Reshaping an antibody interface on a bacterial NIPSNAP family protein

An arginine stands out on a helical face of this bacterial NIPSNAP family protein, offering an antibody both a positive charge to pair with and a long side chain to lean against. We followed replacements in an antibody Fv modelled against that face. All structures and binding effects were estimated by computer, and none was measured.

Target sequence: MQITCFIRYEIDPFQLDNFRAYADNWSRIIPRCGGHLVGYFLPHEGSNFVAWCLIAFDSLSAYETYRQRLRADADGRANFEWAQTQRFILREERQFTRTVDSTFAQPAQPALPVAPAPLTSPTE

Starting antibody: VH: QVQLVESGGGLIQPGGSLRLSCAVSGFTFSRVSMTWVRQAPGKGLEWVSVINDRGQTNYADSVVGRFTISRDNSKNTLYLQMNSLRAEDTAVYYCASTDEILYGVNALFYWGQGTLVTVSS VL: DIQMTQSPSTLSASVGDRVTITCRASQSILFRLAWYQQKPGKAPKLLIYDADELQSGVPSRFSGSGSGTEFTLTISSLQPDDFATYYCQQALQVNFYTFGQGTKVDIK

Predicted complex (target, then binder):
Amino acid sequence: MQITCFIRYEIDPFQLDNFRAYADNWSRIIPRCGGHLVGYFLPHEGSNFVAWCLIAFDSLSAYETYRQRLRADADGRANFEWAQTQRFILREERQFTRTVDSTFAQPAQPALPVAPAPLTSPTE
Amino acid sequence: QVQLVESGGGLIQPGGSLRLSCAVSGFTFSRVSMTWVRQAPGKGLEWVSVINDRGQTNYADSVVGRFTISRDNSKNTLYLQMNSLRAEDTAVYYCASTDEILYGVNALFYWGQGTLVTVSS
Amino acid sequence: DIQMTQSPSTLSASVGDRVTITCRASQSILFRLAWYQQKPGKAPKLLIYDADELQSGVPSRFSGSGSGTEFTLTISSLQPDDFATYYCQQALQVNFYTFGQGTKVDIK
């Protein structure tokens, strides 16, 4: 995957459930349109209104083909229309980045054992 | 083995109150949405109420203000408190659950056997 | 509110027949449709979720199709065990459930 699209959402924090459902609807639609959906990421700590979506592509030309398929997908259009009707997405920003391939989607590895931490003095 | 077991149904007079329970086992109860669905004799399925994994609730218009859904995650138990019962509340009441793995799927994967509530004078 | 309408309300068919049941939504629900089977005196059983995903343990003669507002449940070769009532359910709206009125399948 050569290109990763980062989508930053500012969402209505009172409609987080609606945004979660919106994101889950994309789980089938984005892949069948040719996007490699890396994931949707909801606010957890810090901001209560920022979410992310990462979608990877082989190239910018693959991205353009994906956009044509997405615009023609009836469920994709309905998902966008549903979000507009519910107004849970307040702002959306996109950034295209070049992927460092060796770091992309690495499998989890067992961490090395950690030695016990030294006892700390209770001076705080 | 997933298991949902309803209890607390019975015969009650109009205006009375009844509390239904649903005991759940076989999955992580705190991770799913729980629902009550009822079926009047010879009729179709009617959604009654839902409570999600964060404790948010919603109700059908026919029961709002009279019924209260709740859950006790420490006991793996879903409840339905039914007040001001009417004859049209007569039905088999099912509890049902979403799946803990398929997070975005709002289908009802697991169902209890149902408990009968009869409201008659 | 999303309303779900099934057709037909009742049908009669013979063992081996191809049976189709239609469900229509009053507005688009994308692919978020579930199908249930209910036999007399029993709880409903999930057959299909997300329009076309077959639930574990459901025979392969059952299939679902459609998206948007129109959906179809198909039984490719009706068996005696398939005598039941079938319900569709919209699964788009969060914390809200709407069922179709049901389709009763009688064996001729």
């Amino acid at each position: 995957m050569q290109i990763t699209c980062f989508i930053r959402y500012e969402i209505d924090p009172f409609q987080l459930d609606n945004f979660r459902a919106y994101a889950d609807n994309w789980s089938r639609i984005i892949p069948r349109c040719g996007g490699h959906l890396v994931g949707y990421f909801l606010p957890h700590e810090g901001s209560n209104f920022v979410a992310w979506c990462l979608i990877a592509f082989d190239s910018l030309s693959a991205y353009e083909t994906y956009r044509q398929r997405l615009r023609a997908d009836a469920d994709g259009r309905a998902n966008f229309e549903w979000a507009q009707t519910q107004r849970f997405i307040l702002r959306e920003e996109r950034q295209f980045t070049r992927t460092v391939d060796s770091t992309f989607a690495q499998p989890a590895q067992p961490a090395l054992p950690v030695a016990p931490a030294p006892l700390t003095s209770p001076t705080e | 083995q997933v298991q949902l077991v309803e209890s607390g149904g019975g015969l009650i007079q109009p205006g009375g109150s009844l509390r239904l329970s649903c005991a759940v086992s076989g999955f992580t109860f705190s991770r799913v949405s729980m629902t009550w669905v009822r079926q009047a004799p010879g009729k179709g399925l009617e959604w009654v109420s839902v409570i999600n994994d964060r404790g948010q609730t919603n109700y059908a218009d026919s029961v709002v203000g009279r019924f209260t859904i709740s859950r006790d995650n420490s006991k793996n138990t879903l409840y339905l408190q039914m007040n001001s019962l009417r004859a049209e509340d007569t039905a088999v009441y099912y509890c049902a659950s979403t799946d803990e793995i398929l997070y975005g799927v709002n289908a009802l994967f697991y169902w209890g056997q149902g408990t009968l509530v009869t409201v008659s004078s | 509110d999303i309303q779900m309408t099934q057709s037909p309300s009742t049908l009669s068919a013979s063992v081996g027949d191809r049976v189709t049941i239609t469900c229509r939504a009053s507005q688009s629900i994308l692919f978020r449709l579930a199908w249930y089977q209910q036999k007399p005196g029993k709880a409903p059983k999930l057959l299909i979720y997300d329009a076309d995903e077959l639930q574990s343990g459901v025979p392969s003669r059952f299939s679902g199709s459609g998206s948007g507002t129109e959906f179809t449940l198909t039984i490719s070769s009706l068996q005696p065990d398939d005598f039941a009532t079938y319900y569709c359910q919209q699964a788009l709206q969060v914390n809200f459930y709407t069922f179709g009125q049901g389709t009763k399948v009688d064996i001729k």

Binder residues carry H: for the heavy chain or L: for the light chain, and target residues have no prefix. Numbering runs sequentially along each chain rather than following an antibody scheme.

That arginine, Arg28, began among the acidic residues of CDR-L2. CDR-L1 lay across Asp24, Asn25 and Ile29, while CDR-H2 and CDR-L3 met Asp17. Each mutant was built on the current lead, initially the starting antibody, and compared with it.

The first mutant was H:Asp53Glu + L:Arg32Lys + L:Glu53Asp. H:Asp53 had no stable contact, L:Arg32 formed a salt bridge with Asp24 and hydrogen bonds to its backbone and to Asn25, and L:Glu53 paired with Arg28. Our model estimated that binding was essentially unchanged, so the lead stayed. Both light-chain salt bridges survived, but the lysine lacked the arginine's hydrogen bonds. H:Glu53 reached Arg20 while approaching the like-charged Asp17, so gains and losses may have cancelled.

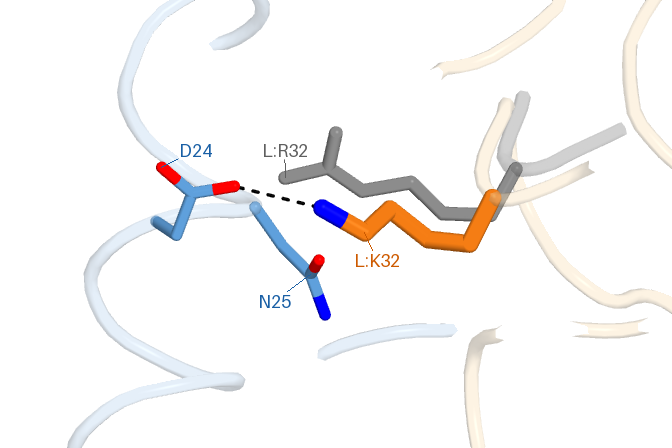
L:Arg32Lys beside Asp24 and Asn25, with the old side chain in gray, the new one in orange and target residues in blue. In every panel, a dashed line is a polar contact in that particular model; the text goes by what most predictions agree on, which may be fewer bonds.

L:Phe31Ile replaced a CDR-L1 ring that rested against Asn25, Arg28 and Ile29. This binder was predicted to fall far short of the current lead, and it had no reliable docked position. Both residues are hydrophobic, which suggests that shape mattered: a branched side chain may fit poorly where a flat ring lay.

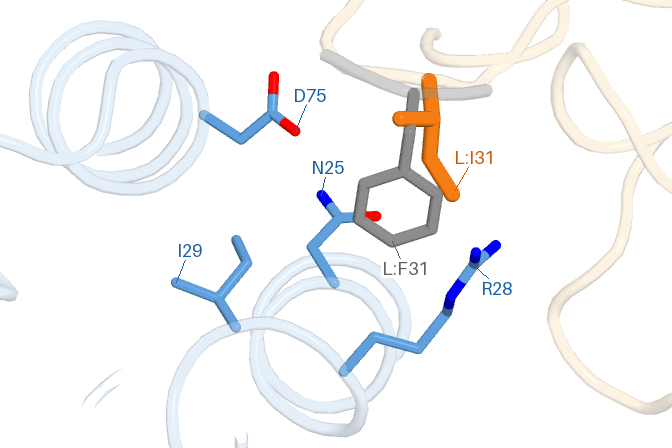
L:Phe31Ile with Asn25, Arg28, Ile29 and Asp75.

H:Arg54Asn + L:Phe31Leu + L:Arg32Gln changed the same ring and two arginines. H:Arg54 paired with Asp17, though close to the like-charged Arg20, and L:Arg32 held Asp24 and Asn25. In simulations, this mutant bound far less favorably and could not be placed with confidence. Neutral amides cannot form salt bridges, but the loss of the ring could also have been responsible.

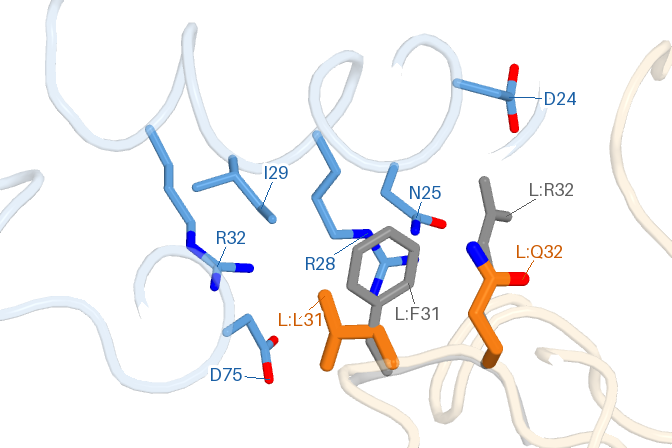
L:Phe31Leu + L:Arg32Gln overlaid on the earlier design's pose, near Asp24, Asn25, Arg28 and Ile29.

In H:Gln56Leu + L:Phe31Ala + L:Asp50Trp, the ring was replaced along with a glutamine that grazed Asp17 and an aspartate with a backbone hydrogen bond to Arg28. The model estimated that this diminished binding. The leucine still grazed Asp17, and the alanine only brushed Asp75. The tryptophan kept the backbone bond and lay against Asp24 and Arg28, perhaps partly standing in for the missing ring. New hydrogen bonds appeared elsewhere, but L:Arg32 lost its salt bridge.

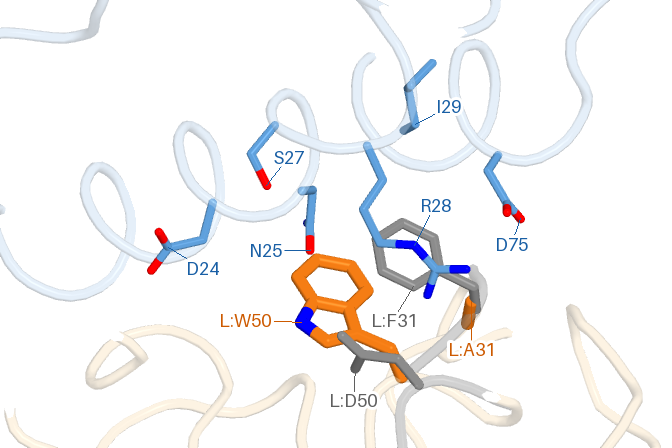
L:Asp50Trp + L:Phe31Ala with Asp24, Asn25, Arg28, Ile29 and Asp75.

H:Gly104Pro + L:Phe31Ile + L:Asp50Gly altered a CDR-H3 glycine that skimmed Asp24, plus two neighbors of Arg28. The binder carrying them was expected to perform far below the current lead, and its placement was uncertain. Proline restricts a backbone and glycine loosens it, but L:Phe31Ile had produced a similar result alone, so neither could be judged.

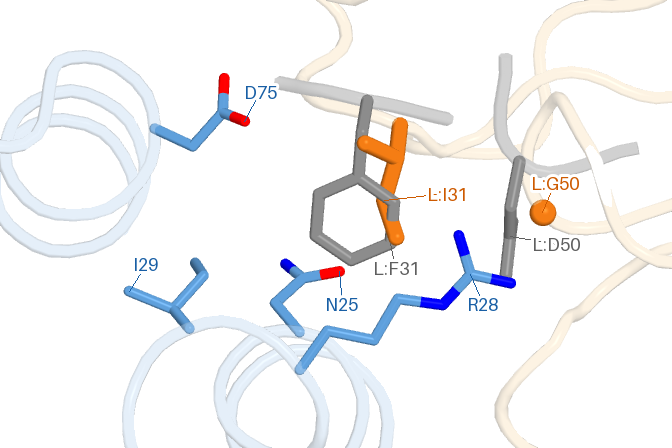
L:Phe31Ile + L:Asp50Gly near Asn25, Arg28, Ile29 and Asp75.

L:Leu30Pro + L:Phe31Trp + L:Asp50Glu changed those two neighbors again, together with a leucine that nestled against Asn25, Asp75, Ala78 and Asn79. The simulated complex was far less favorable, with no dependable binding geometry. Proline may have distorted CDR-L1, or the larger tryptophan may not have fitted.

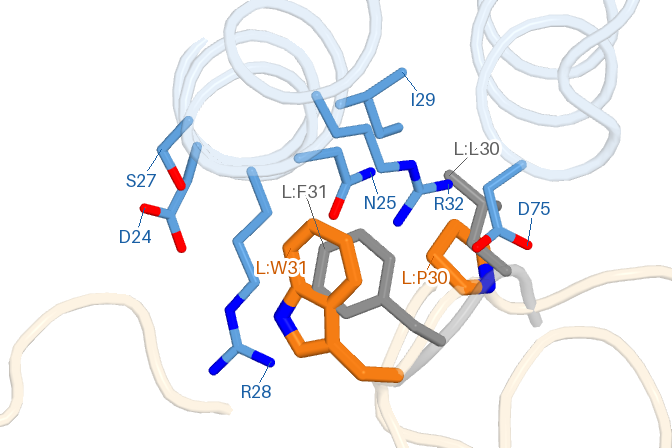
L:Phe31Trp + L:Leu30Pro near Asp24, Asn25, Arg28, Ile29 and Asp75.

L:Leu92Tyr replaced a CDR-L3 leucine that only just reached Asn25. Our model estimated that it boosted binding, and it became the current lead. The tyrosine lightly touched both Asn25 and Trp82. Elsewhere, H:Arg54 settled against Asp17, while L:Arg32 lost its salt bridge but kept its hydrogen bonds. A larger ring may have filled spare room near Trp82, although such light contacts explain the gain only partly.

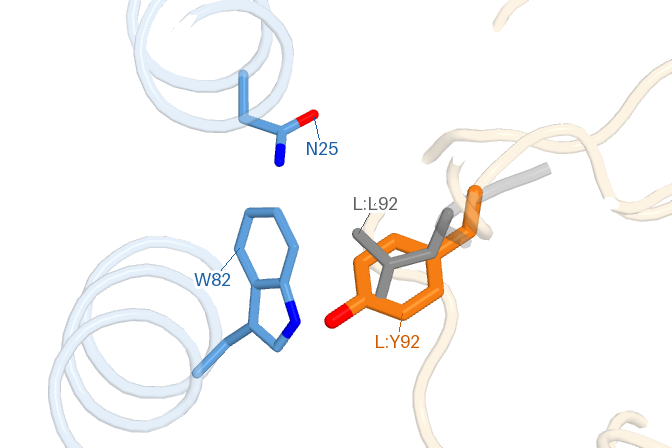
L:Leu92Tyr with Asn25 and Trp82.

L:Val94Tyr put a tyrosine farther along that loop, where valine sat against Asp17 and Trp82. This binder was predicted to underperform the current lead by a wide margin, and no trustworthy pose emerged. The valine was already in close contact, so there was probably too little room for a ring.

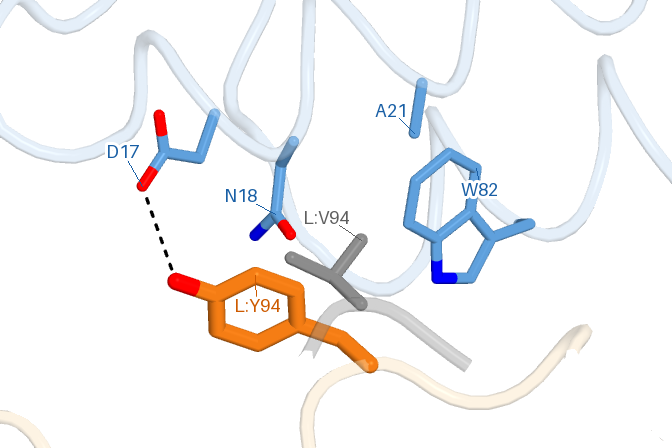
L:Val94Tyr with Asp17, Asn18, Ala21 and Trp82.

L:Leu30Val + L:Arg32Leu + L:Tyr92Ser changed three residues that all touched Asn25, by packing, hydrogen bonding and light contact respectively. In simulations, the mutant bound far less favorably and lacked a well-defined position. Two side chains had shrunk and the third could no longer donate hydrogen bonds, which plausibly left Asn25 poorly supported.

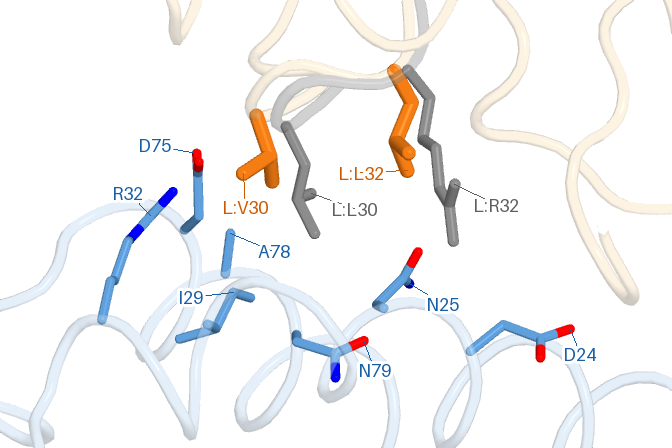
L:Leu30Val + L:Arg32Leu overlaid on the earlier design's pose, near Asp24, Asn25, Asp75, Ala78 and Asn79.

Next came H:Asp53Glu + H:Gln56Asn + L:Leu30Ile. In the current lead, H:Asp53 now paired with Arg20, H:Gln56 grazed Asp17, and L:Leu30 spanned Asn25, Asp75, Ala78 and Asn79. The model estimated improved binding, and all three replacements were carried forward. The glutamate kept the salt bridge, the isoleucine packed against Asn25 and Asp75, and the asparagine formed a hydrogen bond to Asp17. Its shorter amide may have been better positioned, although no mutant isolated that effect.

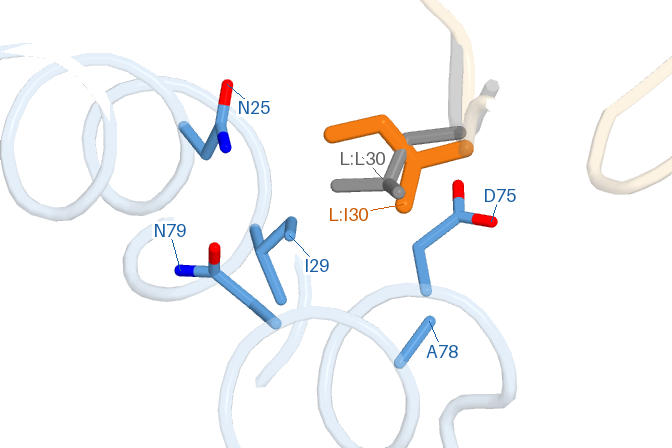
L:Leu30Ile with Asn25, Ile29, Asp75, Ala78 and Asn79.

H:Asn56Gln + L:Ile30Thr + L:Tyr92Leu replaced that asparagine, that isoleucine and the tyrosine skimming Asn25, Ala78 and Trp82. The resulting binder was predicted to trail the current lead by far. The threonine hydrogen-bonded to Asn25 and met Ala78 and Asn79, and the leucine rested on Trp82. However, the glutamine merely grazed Asp17, and H:Asn52 lost its bond to Asp17, H:Glu53 its bridge to Arg20, and H:Arg54 its contact with Leu16. This loosening of CDR-H2 probably outweighed the new contacts.

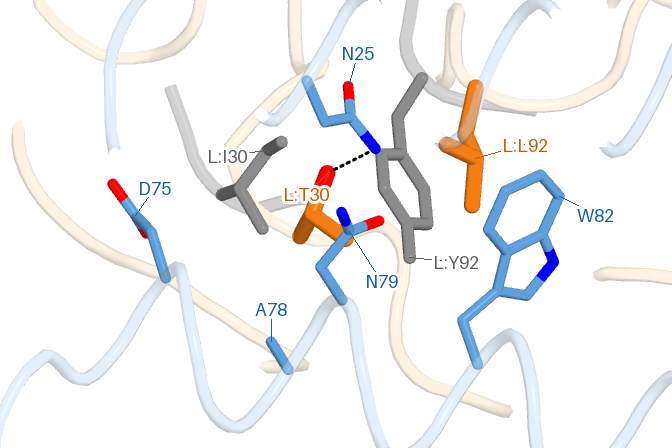
L:Ile30Thr + L:Tyr92Leu with Asn25, Asp75, Ala78, Asn79 and Trp82.

L:Phe31Lys + L:Asp52Glu + L:Val94Asn changed the ring beside Arg28, an aspartate paired with Arg28, and the valine now lodged among Asp17, Asn18 and Trp82. Simulated binding was far less favorable, and the docking was unreliable. Lysine would bring a positive charge close to Arg28, and asparagine would put a polar group against Trp82; either may have been costly.

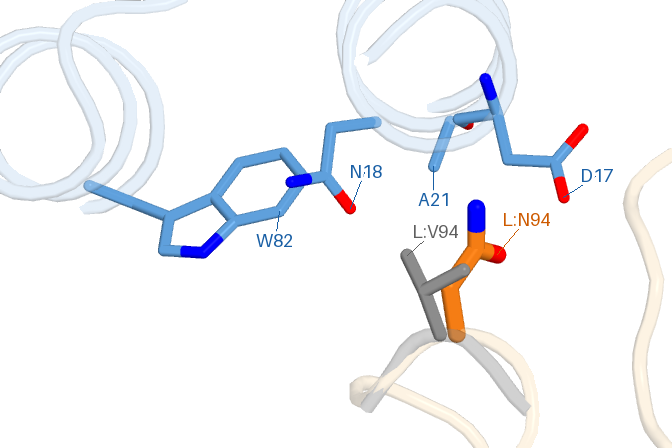
L:Val94Asn overlaid on the earlier design's pose, near Asp17, Asn18, Ala21 and Trp82.

H:Glu53Pro + L:Arg32Lys + L:Val94Tyr altered the partner of Arg20, the arginine bonded to Asp24 and Asn25, and the same valine. Our model estimated sharply diminished binding and found no convincing pose. Proline removed a charge, but L:Val94Tyr had been highly unfavorable alone and may have sufficed to explain the result.

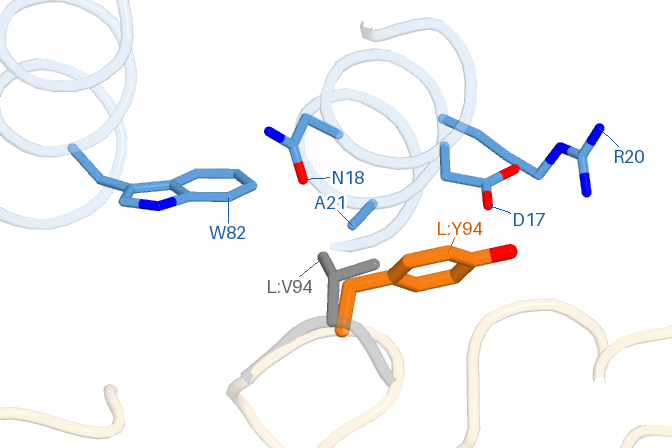
L:Val94Tyr overlaid on the earlier design's pose, near Asp17, Asn18, Arg20, Ala21 and Trp82.

L:Phe31Tyr + L:Asp50Tyr + L:Glu53Gly reworked the surroundings of Arg28, which these residues met through ring packing, a backbone hydrogen bond and a now marginal contact. This binder was predicted to perform far below the current lead. Yet L:Tyr31 kept its packing and bonded to the backbone of Asp24 and Asn25, while L:Tyr50 bonded to Asp24 and lay against Arg28. L:Arg32 traded its bond to the Asp24 backbone for a salt bridge, and the glycine made no lasting contact. The contacts did not explain the drop, though removing two negative charges near Arg28 may have contributed.

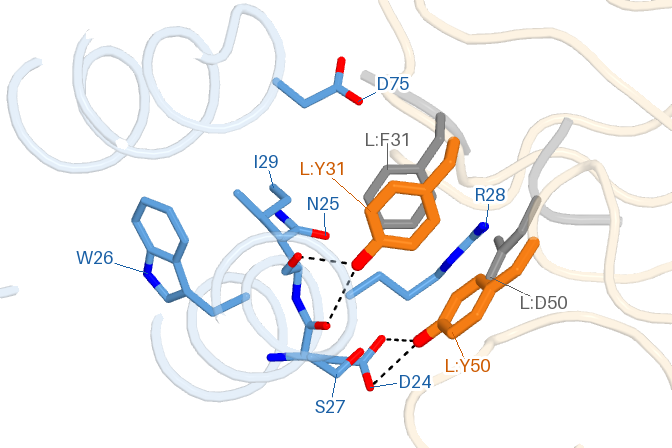
L:Phe31Tyr + L:Asp50Tyr with Asp24, Asn25, Arg28 and Ile29.

In H:Glu53Asp + H:Arg54Lys + L:Arg32Thr, the old residues had engaged Arg20, Leu16 and Asp17, and Asp24 and Asn25, respectively. In simulations, the mutant bound far less favorably and had no secure orientation. Aspartate had paired with Arg20 before, so the arginine replacements were likelier causes. Lysine keeps the charge but lacks arginine's broad hydrogen-bonding tip, and threonine is much shorter.

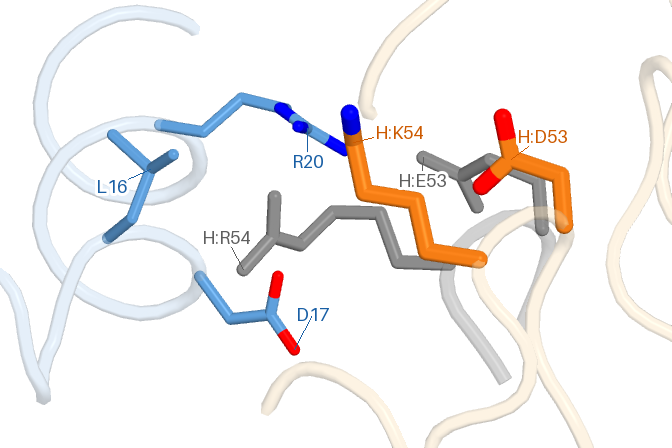
H:Arg54Lys + H:Glu53Asp overlaid on the earlier design's pose, near Leu16, Asp17 and Arg20.

H:Arg54Leu + H:Asn56Ser + H:Gly104Ser replaced two polar partners of Asp17 and the glycine skimming Asp24. The model estimated a large loss of binding. H:Ser104 packed against Asp24, but H:Leu54 and H:Ser56 only brushed Asp17. Losing both a salt bridge and a hydrogen bond to that carboxylate was the likely reason.

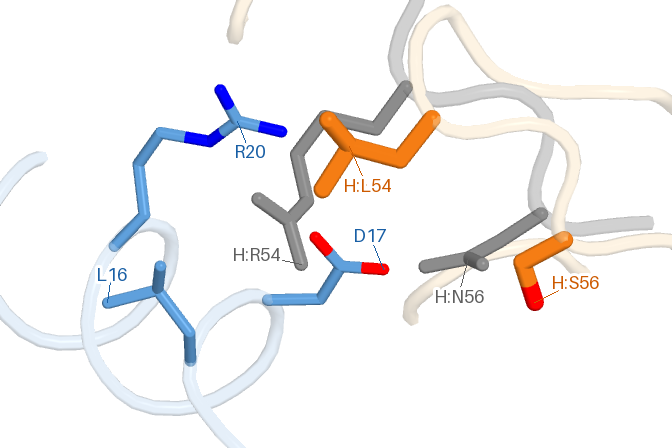
H:Arg54Leu + H:Asn56Ser with Leu16, Asp17 and Arg20.

H:Glu53Asp + H:Leu102Arg + L:Phe96Arg changed the partner of Arg20 and two hydrophobic residues, in CDR-H3 and CDR-L3, that had no persistent target contact. The binder carrying them was predicted to outperform the current lead and took its place. The aspartate kept the salt bridge, and neither arginine made a stable contact, so the contacts left the gain unexplained. Effects on loop shape or longer-range electrostatics were possible.

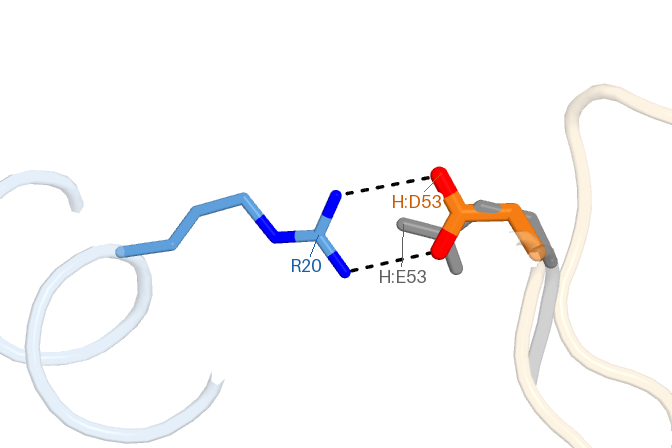
H:Glu53Asp beside Arg20.

That mutant was the best overall, with a confidently modelled interface and far better predicted binding than the starting antibody. With H:Asp53 restored, it differed from the start by H:Gln56Asn + H:Leu102Arg + L:Leu30Ile + L:Leu92Tyr + L:Phe96Arg.

Final antibody: VH: QVQLVESGGGLIQPGGSLRLSCAVSGFTFSRVSMTWVRQAPGKGLEWVSVINDRGNTNYADSVVGRFTISRDNSKNTLYLQMNSLRAEDTAVYYCASTDEIRYGVNALFYWGQGTLVTVSS VL: DIQMTQSPSTLSASVGDRVTITCRASQSIIFRLAWYQQKPGKAPKLLIYDADELQSGVPSRFSGSGSGTEFTLTISSLQPDDFATYYCQQAYQVNRYTFGQGTKVDIK

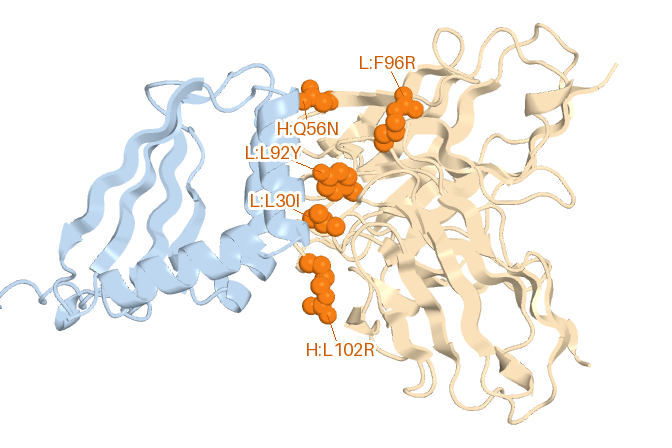
The whole final complex, with the target in pale blue, the binder in pale orange and side chains that differ from the start as orange spheres.

For this target, the predictions favored surrounding Asp17 with polar partners: an arginine at H:54, which also covered Leu16, and asparagines at H:52, H:56 and L:95. Either acidic residue at H:53 could pair with Arg20. Around Arg28 they favored phenylalanine at L:31, which also met Ile29, with acidic residues at L:50, L:52 and L:53. Arginine at L:32 supplied hydrogen bonds to Asp24 and Asn25, and the framework residue L:Ser67 supplied one to Asp75. The preferred packing came from isoleucine or leucine at L:30, tyrosine at L:92 and a compact valine at L:94.

The predictions argued most directly against isoleucine at L:31 and tyrosine at L:94, each tested alone. Every mutant that replaced L:Phe31 or H:Arg54, or removed the charge at L:32, was also predicted to bind worse, although nearly all carried other replacements. Extra contacts were no guarantee of better predicted binding, so the results favored keeping the partners of Asp17 and Arg28 intact while adjusting lightly engaged positions around them.